The binder covers a surface of helices, strands and loops on a STAS domain-containing protein from unclassified Lebetimonas. Much of this surface lies toward the C-terminal end of the sequence shown, where hydrophobic side chains mix with polar ones and with exposed backbone.

Target sequence: MGVLKSYTGKKVLIRPQGFLDSQNASLIITPQDINNFINRKIKYVSIDFGKIISVNISGMRFLNDIFERLYKNNIECAIFSANKQIVDISLRIENRYFNIYENEEVEKLFTSEEIITKDIYICCIKFNNF

The starting design is a 71-residue minibinder that meets the target with two helices.

Starting sequence: SHAFRVALRDGYNAGNQRTYRLYLRGKAAKGAGKTDENKAIKAEYDAEYARHIQEILDIVKKYREELKAQQ

Co-folded model of the target and the binder:
């Protein structure tokens, strides 16, 4: 699985695709990536879930363990554009070390040093069909 | 500023958690056939969702006022 990683200032943006489980979560953020993030003094790591079809709970828990390690190194982590099932699974993580944003536009509001706050209120997550 | 970004992130996450909890209660009531309870929870959810939006707007308004005071 090829995972594109884009470095812009103190932010890393990662755009995986396919399925997330405990076996491939370390391919999204490898031990080498963690060391690189710390050495480059990265402040934000965000993962685009727009092309992730599905996850299982073990995959999200494993990813959360990686996020915990990054958090303890003063790196704020987030996912965005996750589908409803993935948001549901993510919100069940007891000790969550990442933020959940509706889309990339919202993520940029929280991770940009040039914060433009216009229209941010449209990004609150809405739950349906209950 | 850092304080604004933290307040916004915390408000956004807290509001999503509050509305998510109401969503879960509504789903449970619907699955159990408790139609009156489900309807009441949906009304509570709509109110909470509107309050969540207003809280985000208030955080942004406070930040804009602080920026103007520094000019």
């Amino acid at each position: 699985m090829g995972v594109l990683k884009s470095y812009t200032g103190k932010k890393v943006l990662i755009r995986p695709q396919g399925f997330l489980d405990s076996q491939n979560a370390s391919l999204i953020i490898t031990p080498q990536d963690i060391n690189n993030f710390i050495n480059r003094k990265i402040k934000y790591v965000s993962i685009d879930f727009g092309k992730i079809i599905s996850v299982n709970i073990s995959g999200m828990r494993f990813l959360n363990d990686i996020f915990e390690r990054l958090y303890k190194n003063n790196i704020e982590c987030a996912i965005f554009s996750a589908n409803k099932q993935i948001v549901d699974i993510s919100l069940r993580i007891e000790n969550r070390y990442f933020n959940i944003y509706e889309n990339e536009e919202v993520e940029k509001l929280f991770t940009s040093e040039e914060i433009i706050t216009k229209d941010i209120y449209i990004c609150c997550i809405k739950f349906n069909n209950f | 500023s850092h304080a604004f970004r933290v307040a916004l992130r915390d408000g956004y996450n807290a509001g999503n958690q509050r509305t998510y909890r109401l969503y879960l209660r509504g789903k449970a009531a619907k699955g159990a056939g408790k139609t009156d309870e489900n309807k009441a929870i949906k009304a509570e959810y709509d109110a909470e969702y509107a309050r969540h939006i207003q809280e985000i707007l208030d955080i942004v308004k406070k930040y804009r006022e602080e920026l103007k005071a520094q000019q």

All structures and outcomes here are computed predictions rather than measurements, and real binding may differ. Each mutant is made from, and compared with, the best design so far, called the incumbent.

Q: What does Y12M, in the binder's first helix, do?

A: It is predicted to impair binding. Binder Y12 lies against target Y101, V106, F110, C123 and C124 and hydrogen-bonds to the backbone of E102 and C123. Flexible methionine may fit this patch poorly, but the mutant cannot be placed reliably on the target, so its contacts are unknown.

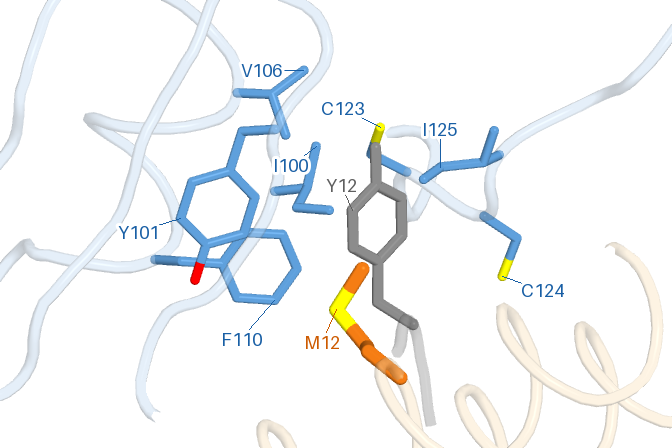
Y12M near target Y101, V106, F110 and C123, with the old side chain in gray, the new one in orange and target residues in blue. The close-ups each come from a single predicted structure, whose polar contacts are dashed; the text follows the consensus of the predictions, so the two can differ.

Q: How does R5L+Y20I, both in the first helix, fare?

A: This mutant is predicted to bind worse. Binder R5 hydrogen-bonds to target Y44 and the S112 backbone and forms a salt bridge with E113. Binder Y20 hydrogen-bonds to target D88 and touches L91 and F127. Neither new side chain can make those polar bonds, though with no dependable complex the cost cannot be assigned to either change.

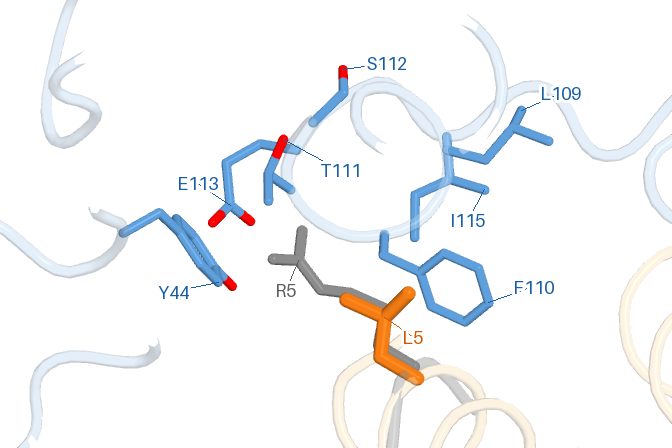
R5L, overlaid on the earlier design's pose, near target Y44, S112 and E113.

Q: What about K42Y, in the second helix?

A: The change is predicted to be harmful. Binder K42 rests on target F130 and hydrogen-bonds to its backbone. The mutant's position is uncertain, but a rigid tyrosine may be unable to reach that backbone as lysine does.

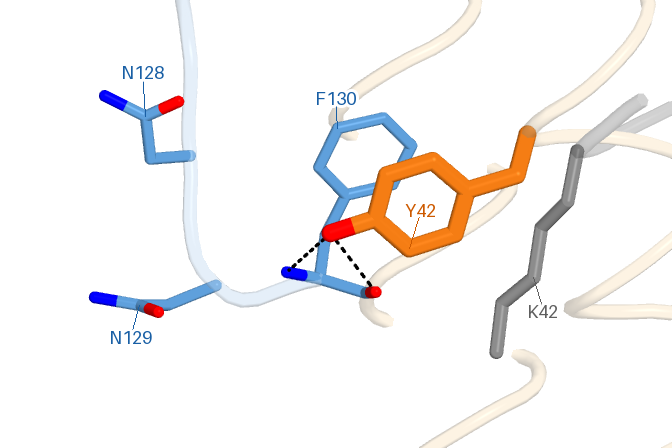
K42Y beside target N128, N129 and F130.

Q: What follows from L8F+G26E in the first helix?

A: Together they are predicted to destabilize the complex. Binder L8 sits against target F110, while binder G26 only grazes target F130. Both changes add bulk and one adds charge, so either could disturb the fit. No clear arrangement emerges to tell them apart.

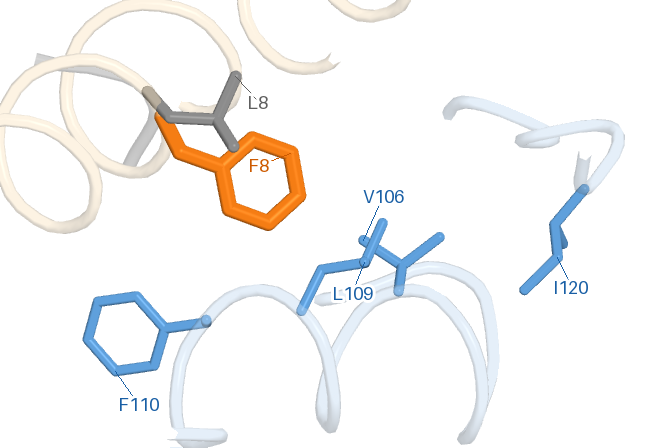
L8F near target V106, L109, F110 and I120.

Q: How does Y23I, in the same helix, compare?

A: It is predicted to diminish binding. The ring of binder Y23 meets target F127 and F130. A shorter, branched isoleucine plausibly spans these phenylalanines less well, although its own contacts are unresolved.

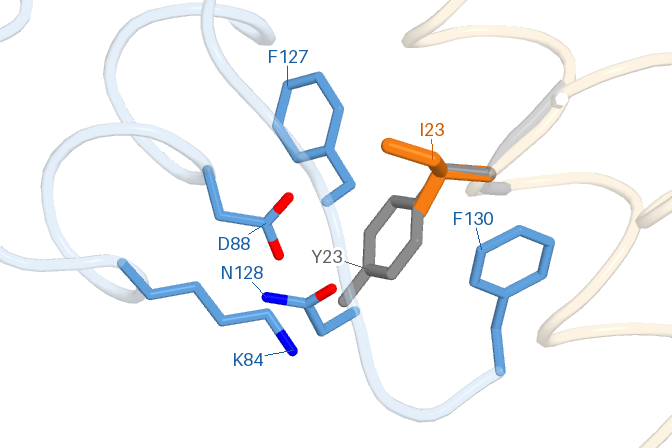
Y23I, overlaid on the earlier design's pose, near target F127 and F130.

Q: What happens with Y49F in the second helix?

A: Removing this hydroxyl is predicted to be harmful. Binder Y49 leans on target C124 and K126 with no hydrogen bond to the target, and phenylalanine could in principle do the same. The mutant has no trustworthy placement, and the contacts do not explain the result.

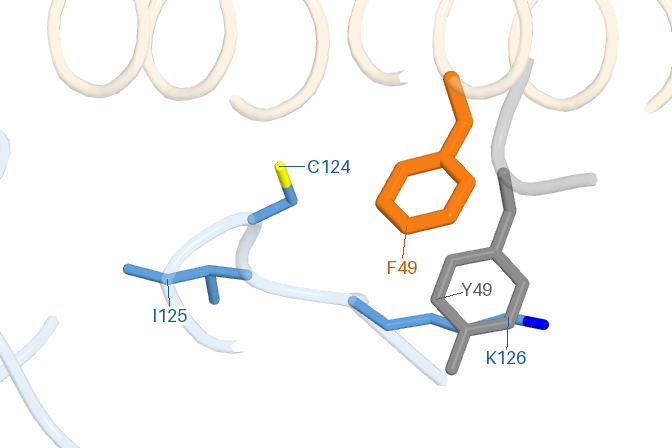
Y49F beside target C124, I125 and K126.

Q: And N38I, earlier in that helix?

A: The mutant is predicted to bind worse. Binder N38 makes only glancing contact with target F130, and where the hydrophobic isoleucine would sit is unclear. So faint a contact offers little explanation.

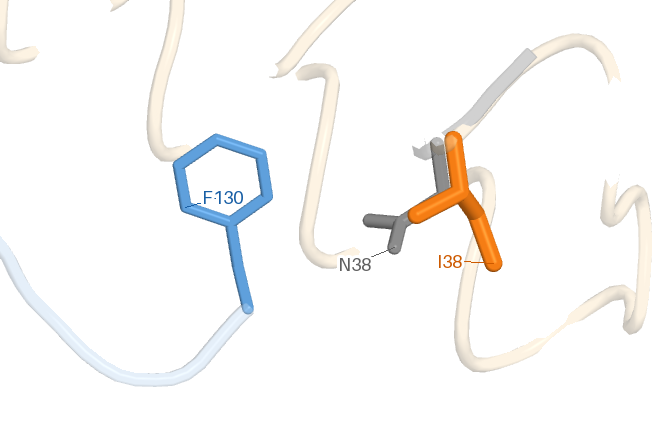
N38I near target F130.

Q: What does Y20V do in the first helix?

A: Valine is predicted to impair binding, so the starting design remains the incumbent. Binder Y20 reaches target L91 and F127 and hydrogen-bonds to D88. No reliable complex is obtained, but valine has neither the length nor the hydroxyl, and either loss could matter.

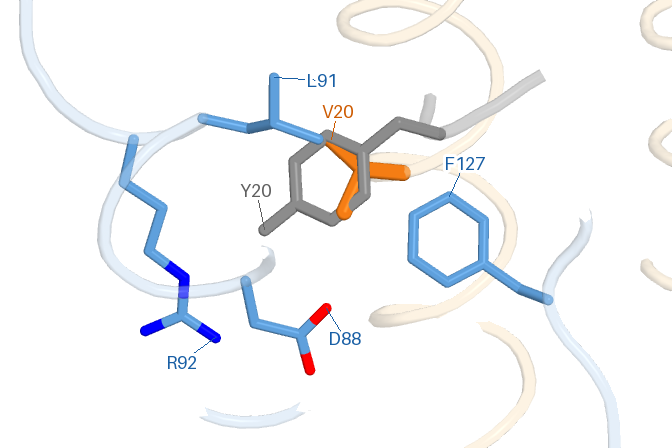
Y20V among target D88, L91, R92 and F127.

Q: How does H2R+R9W, both in the first helix, fare?

A: The pair is predicted to boost binding greatly and becomes the incumbent. Binder R9 forms a salt bridge with target E76 and touches N99 and F110. W9 gives up the salt bridge and lies against target Y71, E76, Y97, F98 and N99. At binder position 2, neither histidine nor arginine holds a steady contact.

Nearby, binder R5 gains a salt bridge with target E76 and loses its bond to the S112 backbone. Binder Y12 now touches target I100 and bonds to its backbone, while no longer packing against C123. The broad tryptophan ring probably suits this partly aromatic patch, but neither change is tested alone, so the credit belongs to the pair.

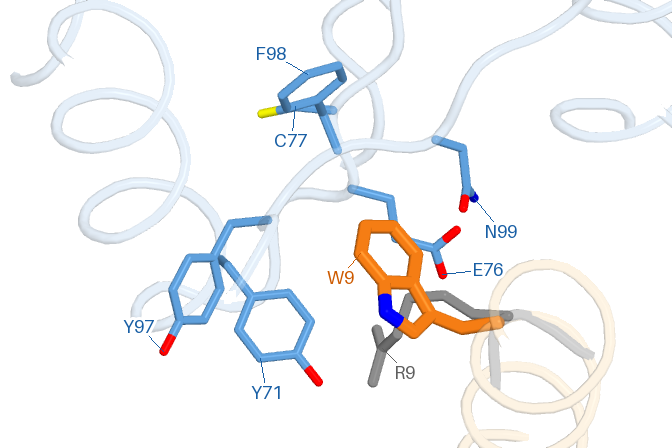
R9W near target Y71, E76, Y97, F98 and N99, with the earlier binder overlaid on the mutant's pose.

Q: What does I56Y, in the second helix, do to this incumbent?

A: It is predicted to destabilize the complex severely. Binder I56 just brushes target F110 and C124. The larger, more polar tyrosine may crowd the interface or upset the binder's own packing, though the modelled complex is too uncertain to say.

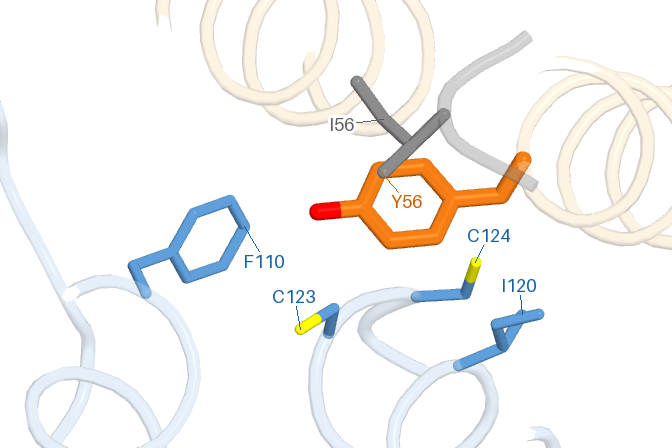
I56Y near target F110, I120, C123 and C124.

Q: What about L8F+Y23H in the first helix?

A: This mutant is predicted to bind far worse, and it finds no convincing position on the target. Binder L8 contacts target F110, and binder Y23 contacts target F127 and F130. Phenylalanine may be too bulky at the first site, or histidine too small and polar at the second. Both readings fit the earlier mutants, but L8F is never tested alone.

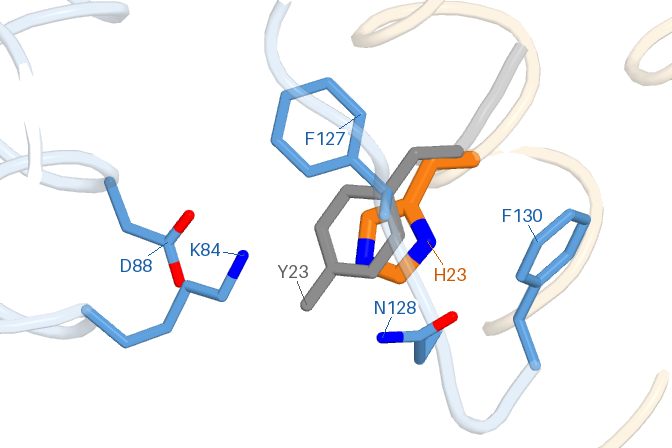
Y23H near target D88, F127 and F130.

Q: How does Y12R+L57A, one change in each helix, turn out?

A: The combination is predicted to be very harmful. Binder Y12 lies among target N99, I100, Y101 and F110 and bonds to the backbone of I100 and C123, while binder L57 touches target I120. Arginine would bring charge into a largely nonpolar patch, and alanine would shrink a hydrophobic contact. Either could be responsible, and the new contacts cannot be established.

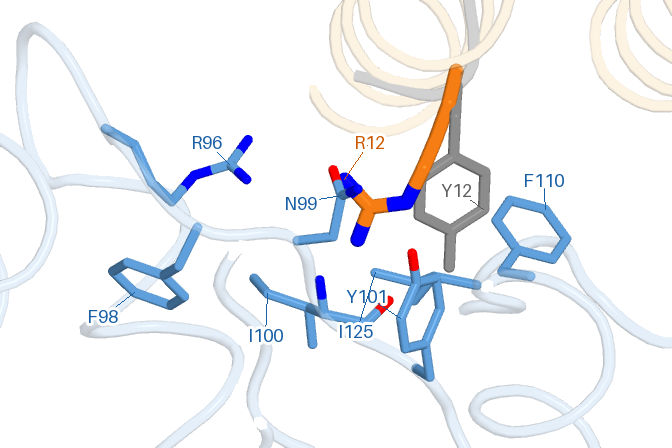
Y12R, overlaid on the earlier design's pose, near target N99, I100, Y101 and F110.

Q: What happens with Y12L in the first helix?

A: Leucine is predicted to improve binding greatly, and it joins H2R+R9W in the incumbent. Binder Y12 touches target N99, I100, Y101 and F110 and bonds to the I100 and C123 backbone, whereas L12 simply rests against C123.

The neighbors shift too. Binder W9 leaves target Y71, E76 and Y97, gains contact with V106, and hydrogen-bonds through its own backbone to N99. Binder R2 now reaches target N74. A compact leucine may let the helix settle more favorably even though it touches less itself. The earlier methionine differs in shape and is tested without H2R+R9W, so shape or context could account for the contrast.

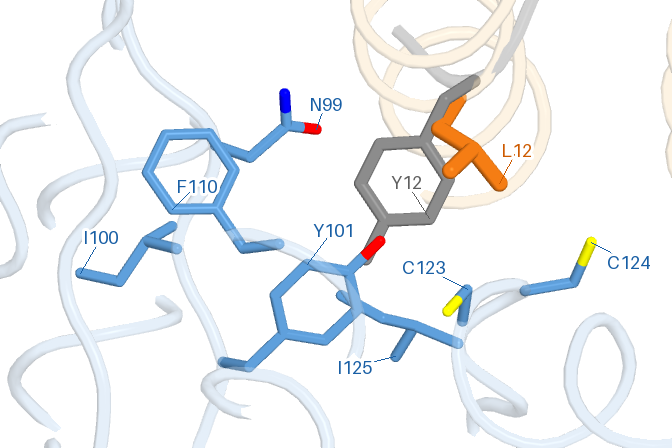
Y12L near target I100, Y101, F110 and C123.

Q: How does Y20F, further along that helix, compare?

A: It is predicted to diminish binding sharply. Binder F20 still lies against target D88, L91, R92 and F127, but lacks the tyrosine's hydrogen bond to the D88 backbone. Elsewhere, binder R2 loses target N74, and binder W9 trades target V106 and L109 for Y97. Since the ring keeps its partners, the hydroxyl probably helps hold the helix in position.

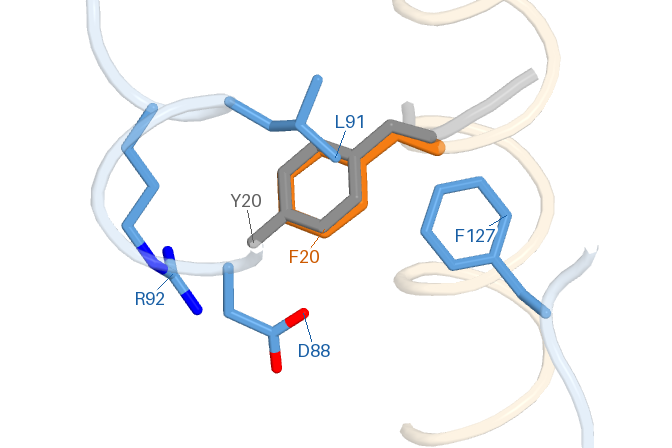
Y20F among target D88, L91, R92 and F127.

Q: What does the neighboring change T19F do?

A: The mutant is predicted to bind much worse. Binder T19 touches target F127, which binder Y20, Y23 and Y45 also surround. There may be no room for another ring, though no dependable structure confirms a clash.

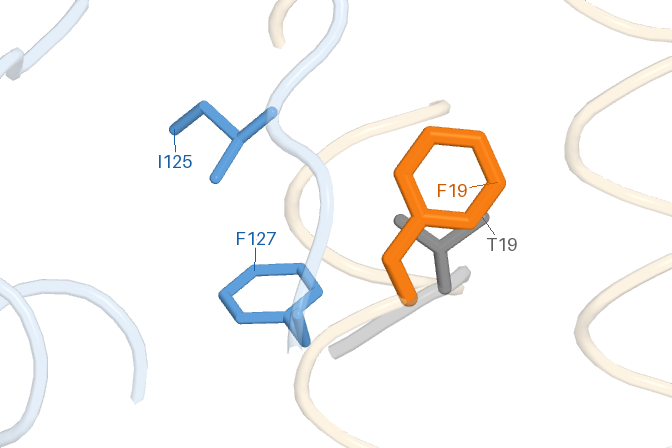
T19F, overlaid on the earlier design's pose, beside target I125 and F127.

Q: What follows from Y45K in the second helix?

A: Lysine is predicted to impair binding greatly. Binder Y45 lies against target F127 and F130 and hydrogen-bonds to the F127 backbone. The mutant's contacts are uncertain, but a flexible, charged chain seems a poor substitute for a ring that both packs and positions a hydroxyl.

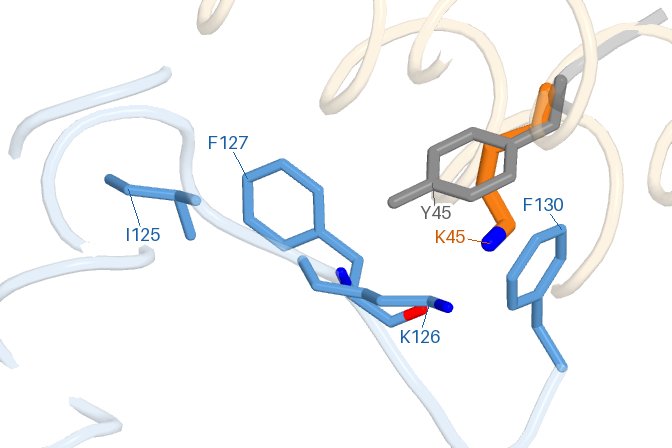
Y45K, overlaid on the earlier design's pose, near target K126, F127 and F130.

Q: Which design is best overall?

A: The one carrying H2R+R9W+Y12L, which is predicted to bind far better than the starting design and has a confidently modelled interface.

Final sequence: SRAFRVALWDGLNAGNQRTYRLYLRGKAAKGAGKTDENKAIKAEYDAEYARHIQEILDIVKKYREELKAQQ

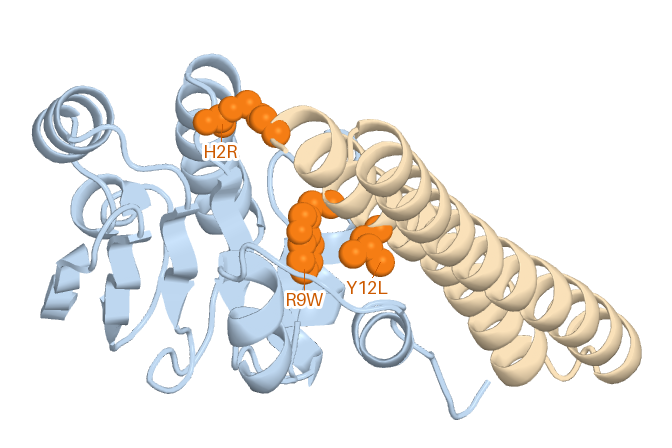
The whole final complex, with the target in pale blue, the binder in pale orange and the side chains changed by H2R+R9W+Y12L as orange spheres.

Q: What does this target want from a binder?

A: Along the first helix, the predictions favor tryptophan at binder position 9, against target N99, V106, L109 and F110, and a compact leucine at 12, against target C123. Arginine at 2 accompanies the tryptophan, with its own contribution unknown. Polar contacts flank this core: binder R5 pairs with target E76, binder N13 bonds to target R96 and N99, and binder N16 bonds to target Y101 and the C123 and I125 backbone. None of these polar residues is tested alone.

Around target F127 and F130, the predictions favor tyrosines at binder positions 20, 23 and 45, with lysine at 42. The hydroxyl at 20, which reaches the target D88 backbone, appears especially valuable. Tyrosine is also preferred to phenylalanine at binder position 49, beside target C124 and K126.

The predictions argue against trimming those tyrosines, placing large rings at binder positions 19, 42 or 56, or putting isoleucine at 38. Phenylalanine at 8 and arginine at 12 are also suspect, although both are seen only alongside other changes.